The target is a DUF3291 domain-containing protein from Alphaproteobacteria.

Target sequence: MAIVSITRFRLRSVRFVPLFYIHAHRIIAQIRKAEGHLAGAVRREGDLAYWTVTVWRDAIAMQAFAASGAHRSAMPHLQDWCSEAGMVRWVQEGSDLPDWAQAAHRLQHEGRASTLRHPGPRHAGHTYPAPPEGYDMRF

Starting minibinder sequence: MLNLSEYDKEELFFLALVYRALLEMNGFEVEDDGVSYDDINLKKLTPESIEEMKVIIAEYRKAIRELRQ

Predicted complex (target, then binder):
């Protein structure tokens, strides 16, 4: 069994994009070395919004990653930079990445809105269409 | 001075993101989507913003190197 974690967020301004990209790359470097990480991908939705998926052996591994390193350092910035941020987690058989339609459906029905300093009008509902067809950056 | 010919396509895409960020911070209206490195016009930026671009691209390169290790 594996744990899937989905995060979908939108930056509130283009001014945050360069530093977001730097943080994202450092987080991916951390994830690639993290004990218990099985698979991951990022999809750019457009309009400053991004979808991420990570798959973990268990919750202990996922929480250890989330509470440390580059990920911990980035979280206060993302809380300030984002107008929307939703997350959902579930347990599945195997380590395969879910498709984005499944991610959007679960986010809507089982997910929650993360805490943000500047939430936008669509933030509380955490309901978004699946991202359009595009390239997934795997990690 | 920032010489765009020194950068590969991925780096130029990142520099386009930095350029758009600096334009918005300086009061220019910027679209939320549609990034092209062909649109970079360094004449629209102050010398201070150009120095900031240099710092930011160096940090980006460092992050990419760490990712590839």
């Amino acid at each position: 069994m594996a744990i899937v974690s989905i995060t979908r967020f939108r930056l509130r301004s283009v001014r945050f994009v360069p530093l977001f990209y730097i943080h994202a790359h450092r987080i991916i470097a951390q994830i690639r070395k993290a004990e218990g990480h099985l698979a991951g991908a990022v999809r750019r939705e457009g309009d400053l919004a991004y979808w991420t998926v990570t798959v973990w052996r268990d919750a202990i591994a996922m929480q250890a990653f989330a509470a440390s390193g580059a990920h911990r350092s980035a979280m206060p910035h993302l809380q300030d930079w984002c107008s929307e941020a939703g997350m959902v987690r579930w347990v599945q058989e195997g380590s395969d990445l879910p498709d984005w339609a499944q991610a959007a459906h679960r986010l809507q029905h089982e997910g929650r809105a993360s805490t943000l300093r500047h939430p936008g009008p669509r933030h509380a509902g955490h309901t978004y269409p699946a991202p359009p067809e595009g390239y997934d950056m795997r990690f | 001075m920032l010489n765009l010919s020194e950068y590969d396509k991925e780096e130029l895409f990142f520099l386009a993101l930095v350029y758009r960020a600096l334009l918005e911070m300086n009061g220019f209206e910027v679209e939320d989507d549609g990034v092209s490195y062909d649109d970079i016009n360094l004449k629209k930026l102050t010398p201070e913003s150009i120095e900031e671009m240099k710092v930011i691209i160096a940090e980006y390169r460092k992050a990419i190197r760490e990712l590839r290790q």

All structures and outcomes here come from computational prediction, and none from an assay.

The first candidate, L17->Y, seems to diminish predicted affinity sharply. In the starting design, L17 sits on the binder's first helix and rests against V17 and Y21 of the target. With tyrosine there, no reliable binding pose emerges. A plausible reading is that this hydrophobic spot fits a leucine but cannot accommodate a longer, rigid ring with a polar tip.

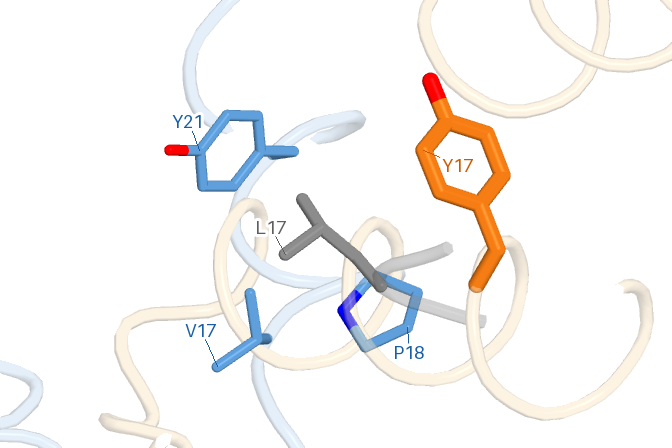
L17->Y laid onto the earlier pose near target V17, P18 and Y21, with the old side chain gray, the new one orange and target residues blue. These views use one predicted model apiece and draw its polar contacts as dashes; the text goes by what most predictions agree on, which may be fewer bonds.

With E66->W, the modelled complex seems more loosely bound than the starting design, which remains the current lead. E66, on the binder's second helix, only grazes target R26 and A29. The tryptophan lies against E133, G134 and Y135 near the target's C-terminus, and the binder adopts a different pose. The large ring finds a surface to cover, but apparently as part of a poorer arrangement overall.

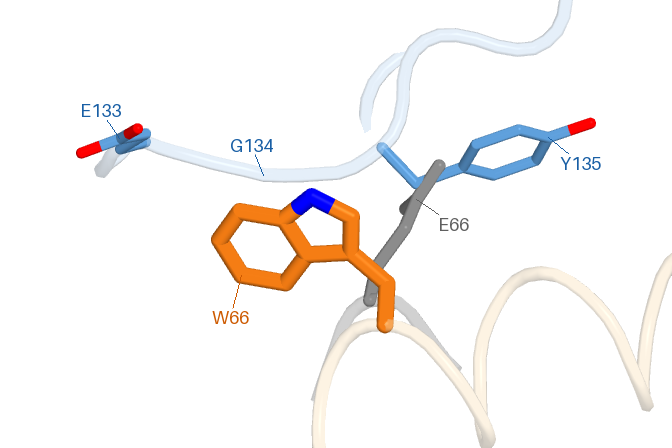
E66->W with target E133, G134 and Y135, the old binder laid onto the new pose.

The R20->Y variant's predicted affinity probably sinks below that of the current lead. Arginine and tyrosine alike just brush target V14 from this first-helix position, so the ring adds no useful packing. Elsewhere, binder D32 gains a salt bridge to target R44, yet the candidate still loses. The contacts do not explain why.

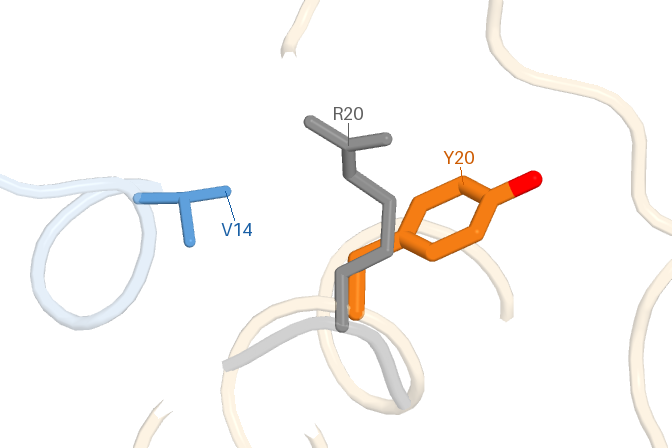
R20->Y beside target V14.

Computed binding by the F14->L variant trails that of the current lead. Binder F14, on the first helix, spreads its ring across target P18, Y21 and I22. Leucine keeps P18 and Y21 but loses I22, and the pose changes. Hydrophobic character alone seems insufficient here, and the size and flat shape of the phenyl ring probably matter too.

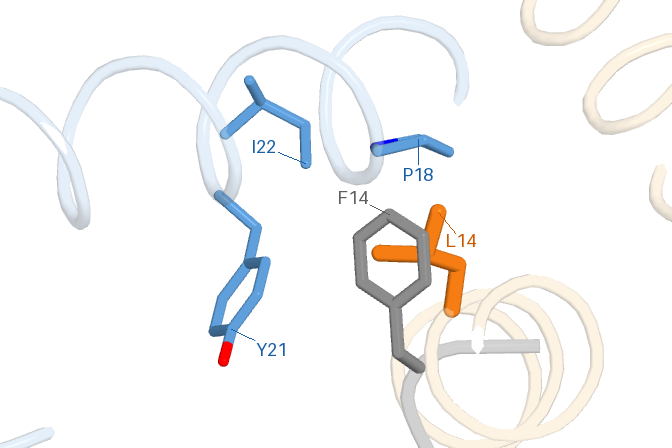
F14->L with target P18, Y21 and I22.

E24->Q is predicted to weaken binding severely. Binder E24, toward the end of the first helix, is a busy residue: it hydrogen bonds to target S13 and to the backbone of R15, forms a salt bridge with the R15 side chain, and packs against V14. The glutamine variant cannot be placed on the target with confidence. Since glutamine has nearly the same shape and can still hydrogen bond, the negative charge is likely what this site needs.

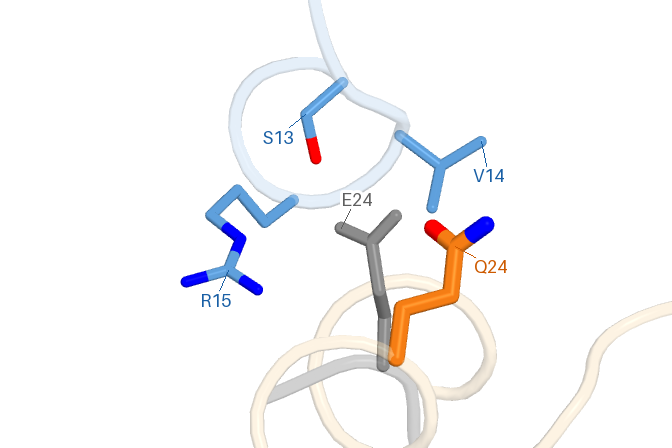
E24->Q laid onto the earlier pose, with target S13, V14 and R15.

In silico, the M25->D variant's affinity declines steeply relative to the current lead. Binder M25, also on the first helix, lies against target R15. An acid next to an arginine might look attractive, but the model finds no convincing pose. Arginine has a long aliphatic stem that methionine can cover, whereas aspartate is short, costly to desolvate and a poor helix former.

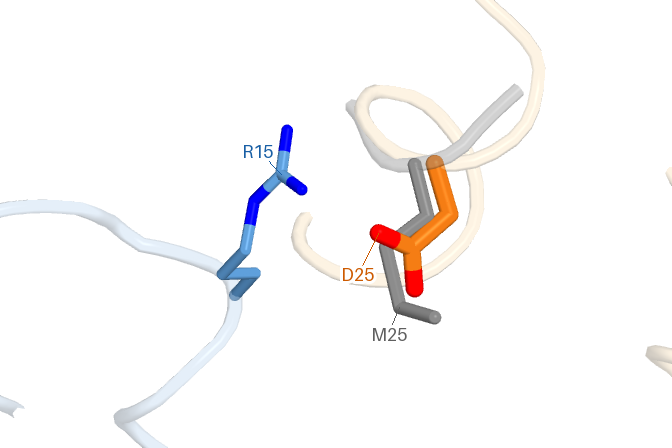
M25->D laid onto the earlier pose beside target R15.

A63->G seems to diminish predicted affinity drastically. Binder A63, in the second helix, makes only glancing contact with target I22, H25 and R26, yet removing its methyl group leaves no dependable pose. Such light contacts hardly account for so large a loss. Glycine may destabilize the helix that presents the neighboring interface residues.

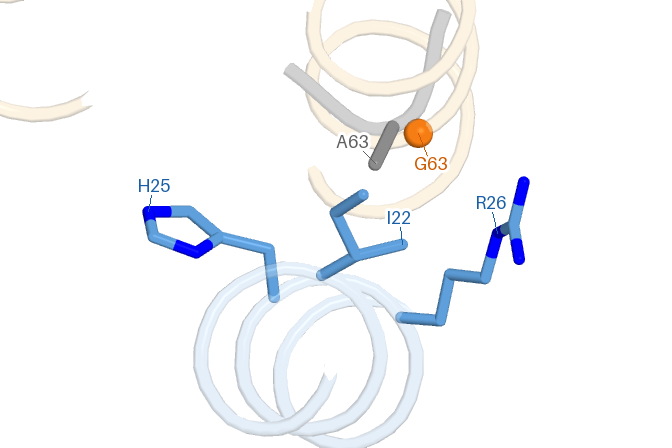
A63->G laid onto the earlier pose, with target I22, H25 and R26.

With E59->A, the predicted complex seems far more loosely bound. Binder E59 reaches from the second helix to form a salt bridge with target R26. Alanine cannot make that pair, and the binding mode becomes uncertain. Because alanine is comfortable in a helix, the missing carboxylate is a likelier cause than any damage to the backbone.

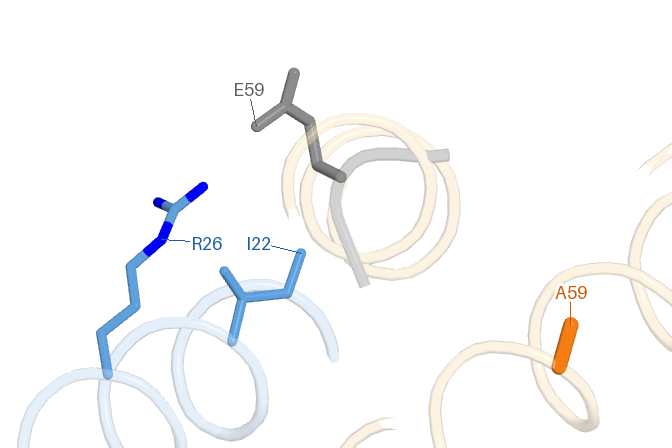
E59->A laid onto the earlier pose, with target I22 and R26.

The E24->I variant's computed affinity probably falls far below that of the current lead. The glutamate's links to target S13, V14 and R15 all disappear, the binder takes another pose, and the isoleucine has no consistent partner on the target. Taken with the glutamine result, this suggests that neither a neutral polar group nor a hydrophobe can stand in for the carboxylate.

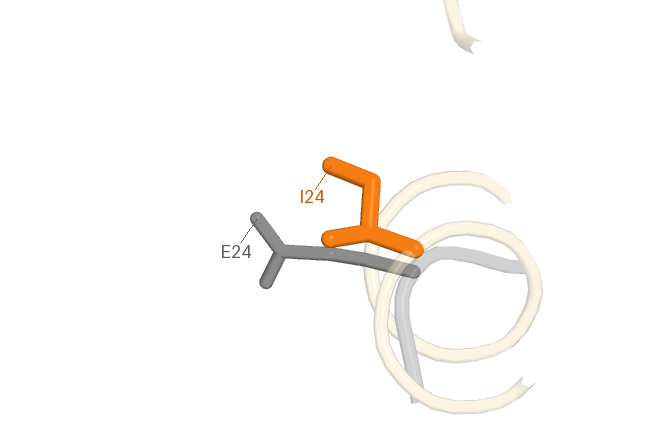
E24->I, with the old binder laid onto the new pose.

Modelled binding by the R68->W variant lags far behind that of the current lead. Binder R68, near the end of the second helix, has no persistent contact with the target, but the tryptophan variant yields no trustworthy pose. No lost interaction explains this. A position that looks idle at the interface is not necessarily free to change.

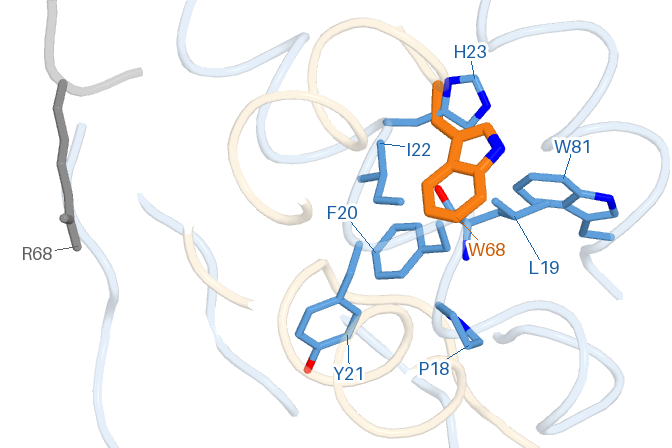
R68->W laid onto the earlier pose, with target residues including P18, Y21, I22 and W81.

A21->Y greatly weakens predicted binding. Binder A21 tucks its methyl group against target R15 and P18, bringing the first helix close to the target surface. With tyrosine, the model cannot settle on a pose. Most likely there is no room for a large side chain between the two backbones.

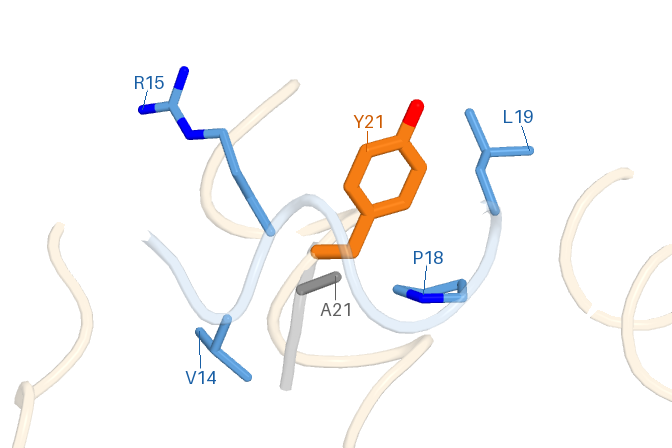
A21->Y with target V14, R15, P18 and L19.

In silico, the D33->E variant's affinity improves over the current lead. Binder D33 lies in the loop between the helices and forms a salt bridge with R44, on a strand of the target. Glutamate keeps that bridge and adds a hydrogen bond to the backbone of target D47. The extra methylene presumably gives the carboxylate enough reach to serve both partners. This candidate becomes the current lead, and E33 is carried forward.

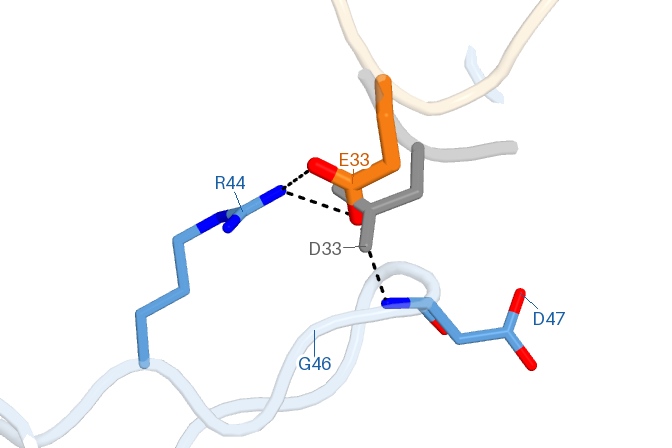
D33->E with target R44, G46 and D47.

D32->E seems to leave predicted affinity intact. In the current lead, the binder's loop residue D32 packs against target V14 and L48 but sits close to another negative charge, target D47. Glutamate only skims V14, R44, D47 and L48. The longer side chain may ease the repulsion while giving up some packing, for no net gain. The current lead keeps D32.

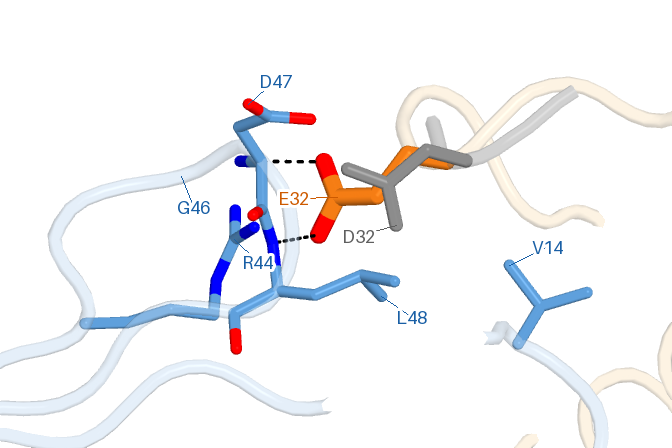
D32->E with target V14, R44, G46, D47 and L48.

With F14->Y, the computed complex seems much more loosely bound. The tyrosine still touches target P18 and I22, but it loses the phenylalanine's contact with target Y21, and the pose shifts. The added hydroxyl may be hard to fit or to bury on this patch. Leucine and tyrosine each drop one of the three partners, so phenylalanine appears to be the best match for the whole surface.

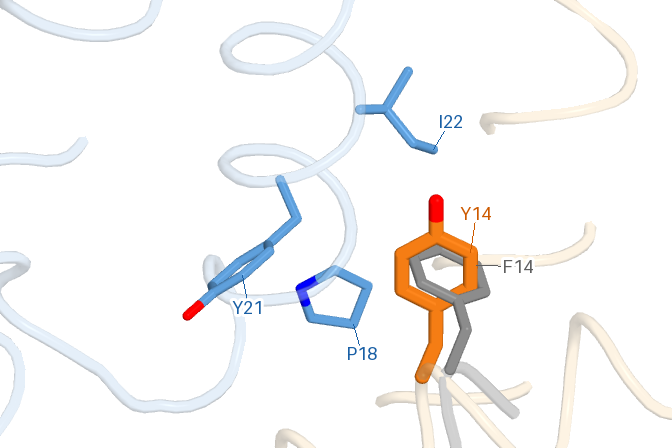
F14->Y with target P18, Y21 and I22.

The R20->K variant's modelled affinity probably drops well below that of the current lead. Binder R20 packs against target V14 in this background, and lysine does the same while keeping the positive charge, so the contacts leave the loss unexplained. With tyrosine also faring worse, the guanidinium group may have a role of its own, perhaps within the binder.

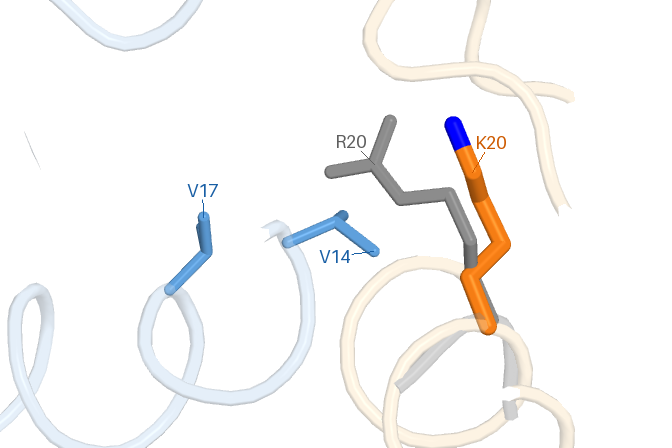
R20->K with target V14 and V17.

Predicted binding by the M25->D variant, now made with E33 in place, trails that of the current lead by a wide margin. Methionine again rests on target R15, and the aspartate variant again has no credible pose. The altered loop does not compensate, which supports the idea that this position needs a long nonpolar side chain.

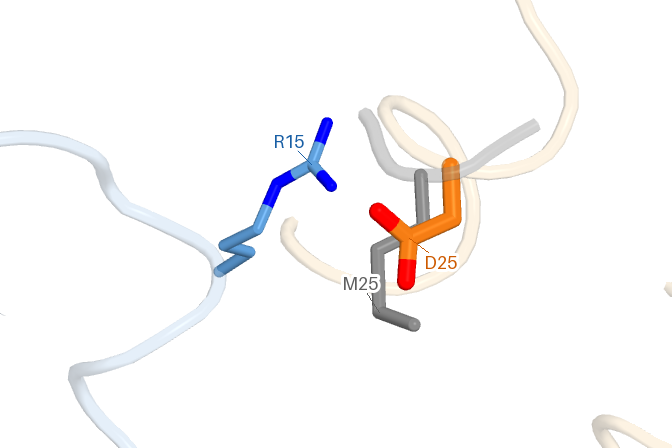
M25->D in the E33 background, laid onto the earlier pose beside target R15.

L17->Y, likewise repeated in the E33 background, is predicted to weaken binding markedly. Where the leucine nestles against target V17 and Y21, tyrosine once more leaves the binder's placement unresolved. The same result in both backgrounds points to a local problem of fit.

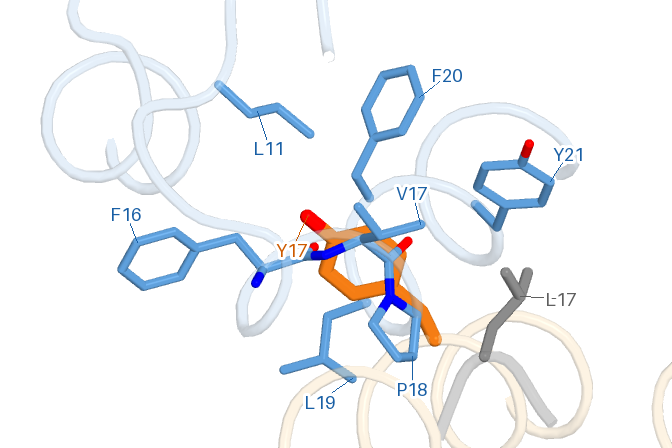
L17->Y in the E33 background, laid onto the earlier pose among target residues including F16, V17, P18 and Y21.

In silico, the A21->R variant's affinity declines sharply relative to the current lead. The alanine's packing against target R15 and P18 is lost, the binder sits differently, and the arginine makes no lasting contact with the target. A positive charge beside target R15 may add to the trouble, but neutral tyrosine also fares badly here, so bulk is the simpler shared explanation.

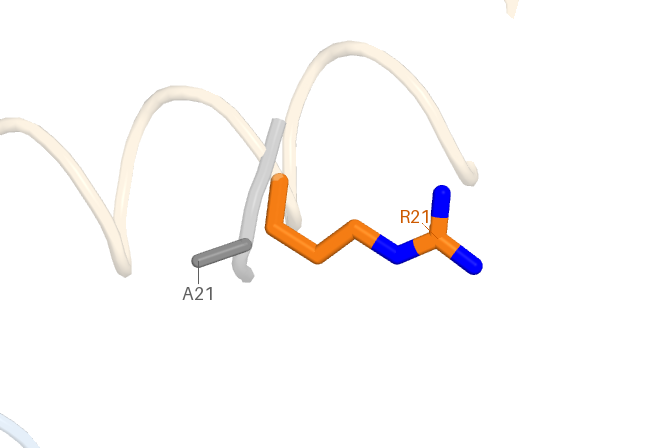
A21->R, with the old binder laid onto the new pose.

D32->S seems to enhance predicted affinity. The aspartate packs against target V14 and L48 while facing the like charge of target D47. Serine keeps the L48 contact and hydrogen bonds to D47. Both this position and binder E24 give up their packing against target V14, but the trade is evidently favorable. Since glutamate brings no gain here, the benefit probably comes from replacing an acid with a small, neutral hydrogen bond donor. S32 is kept.

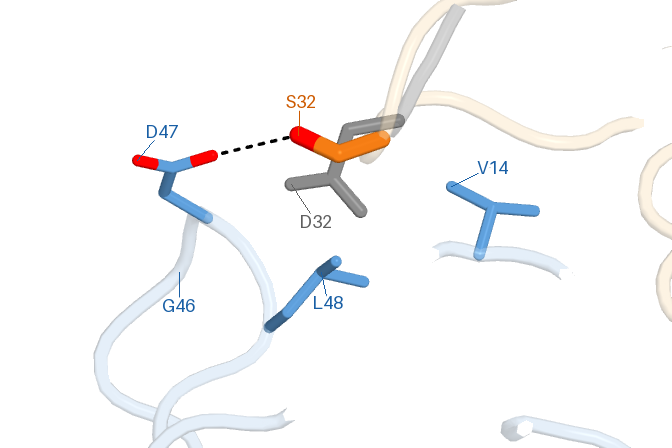
D32->S with target V14, G46, D47 and L48.

This candidate is the best of the run. It carries two substitutions, D33->E and D32->S, and is predicted to bind far better than the starting design, with a confidently modelled interface.

Final sequence: MLNLSEYDKEELFFLALVYRALLEMNGFEVESEGVSYDDINLKKLTPESIEEMKVIIAEYRKAIRELRQ

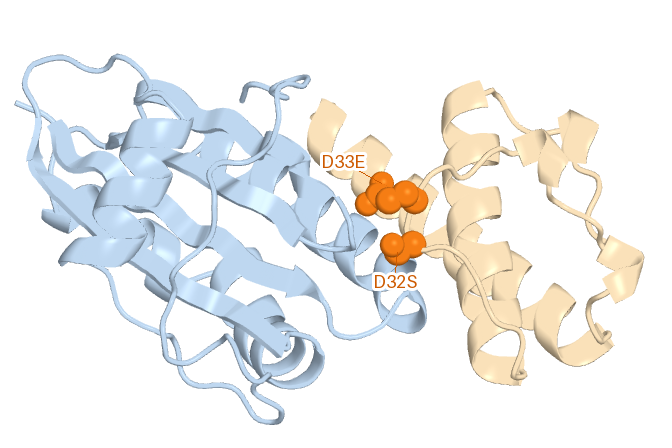
The final complex, with the target pale blue, the binder pale orange and the side chains that differ from the start shown as orange spheres.

Against this target, the predictions favor a close-fitting nonpolar core with acids placed to meet the surrounding arginines. On the binder's first helix, F14 covers target P18, Y21 and I22, L17 meets target V17 and Y21, and a small A21 fits against target R15 and P18. M25 supplies a long nonpolar side chain beside target R15, and arginine is preferred at binder position 20, for reasons the contacts do not reveal. On the second helix, A63 is favored over glycine. Binder Y60, I64 and L67 extend the packing along the target helix from I22 to R32, although they, like binder V18 and V30, are never varied.

The favored charge pairs are binder E24 with target R15, binder E59 with target R26, and binder E33 with target R44, where glutamate also reaches the backbone of target D47. Binder E66 joins in at target R26 in the final model. At binder position 32, facing target D47, the model prefers a neutral serine to either acid.

The predictions argue against tyrosine at binder positions 14 and 17, leucine at 14, bulk at 21, aspartate at 25, loss of the carboxylate at 24 or 59, and tryptophan at 66 or 68. Every helix substitution tried lowers predicted affinity, and both gains come from matching the length and charge of loop side chains to target R44 and D47.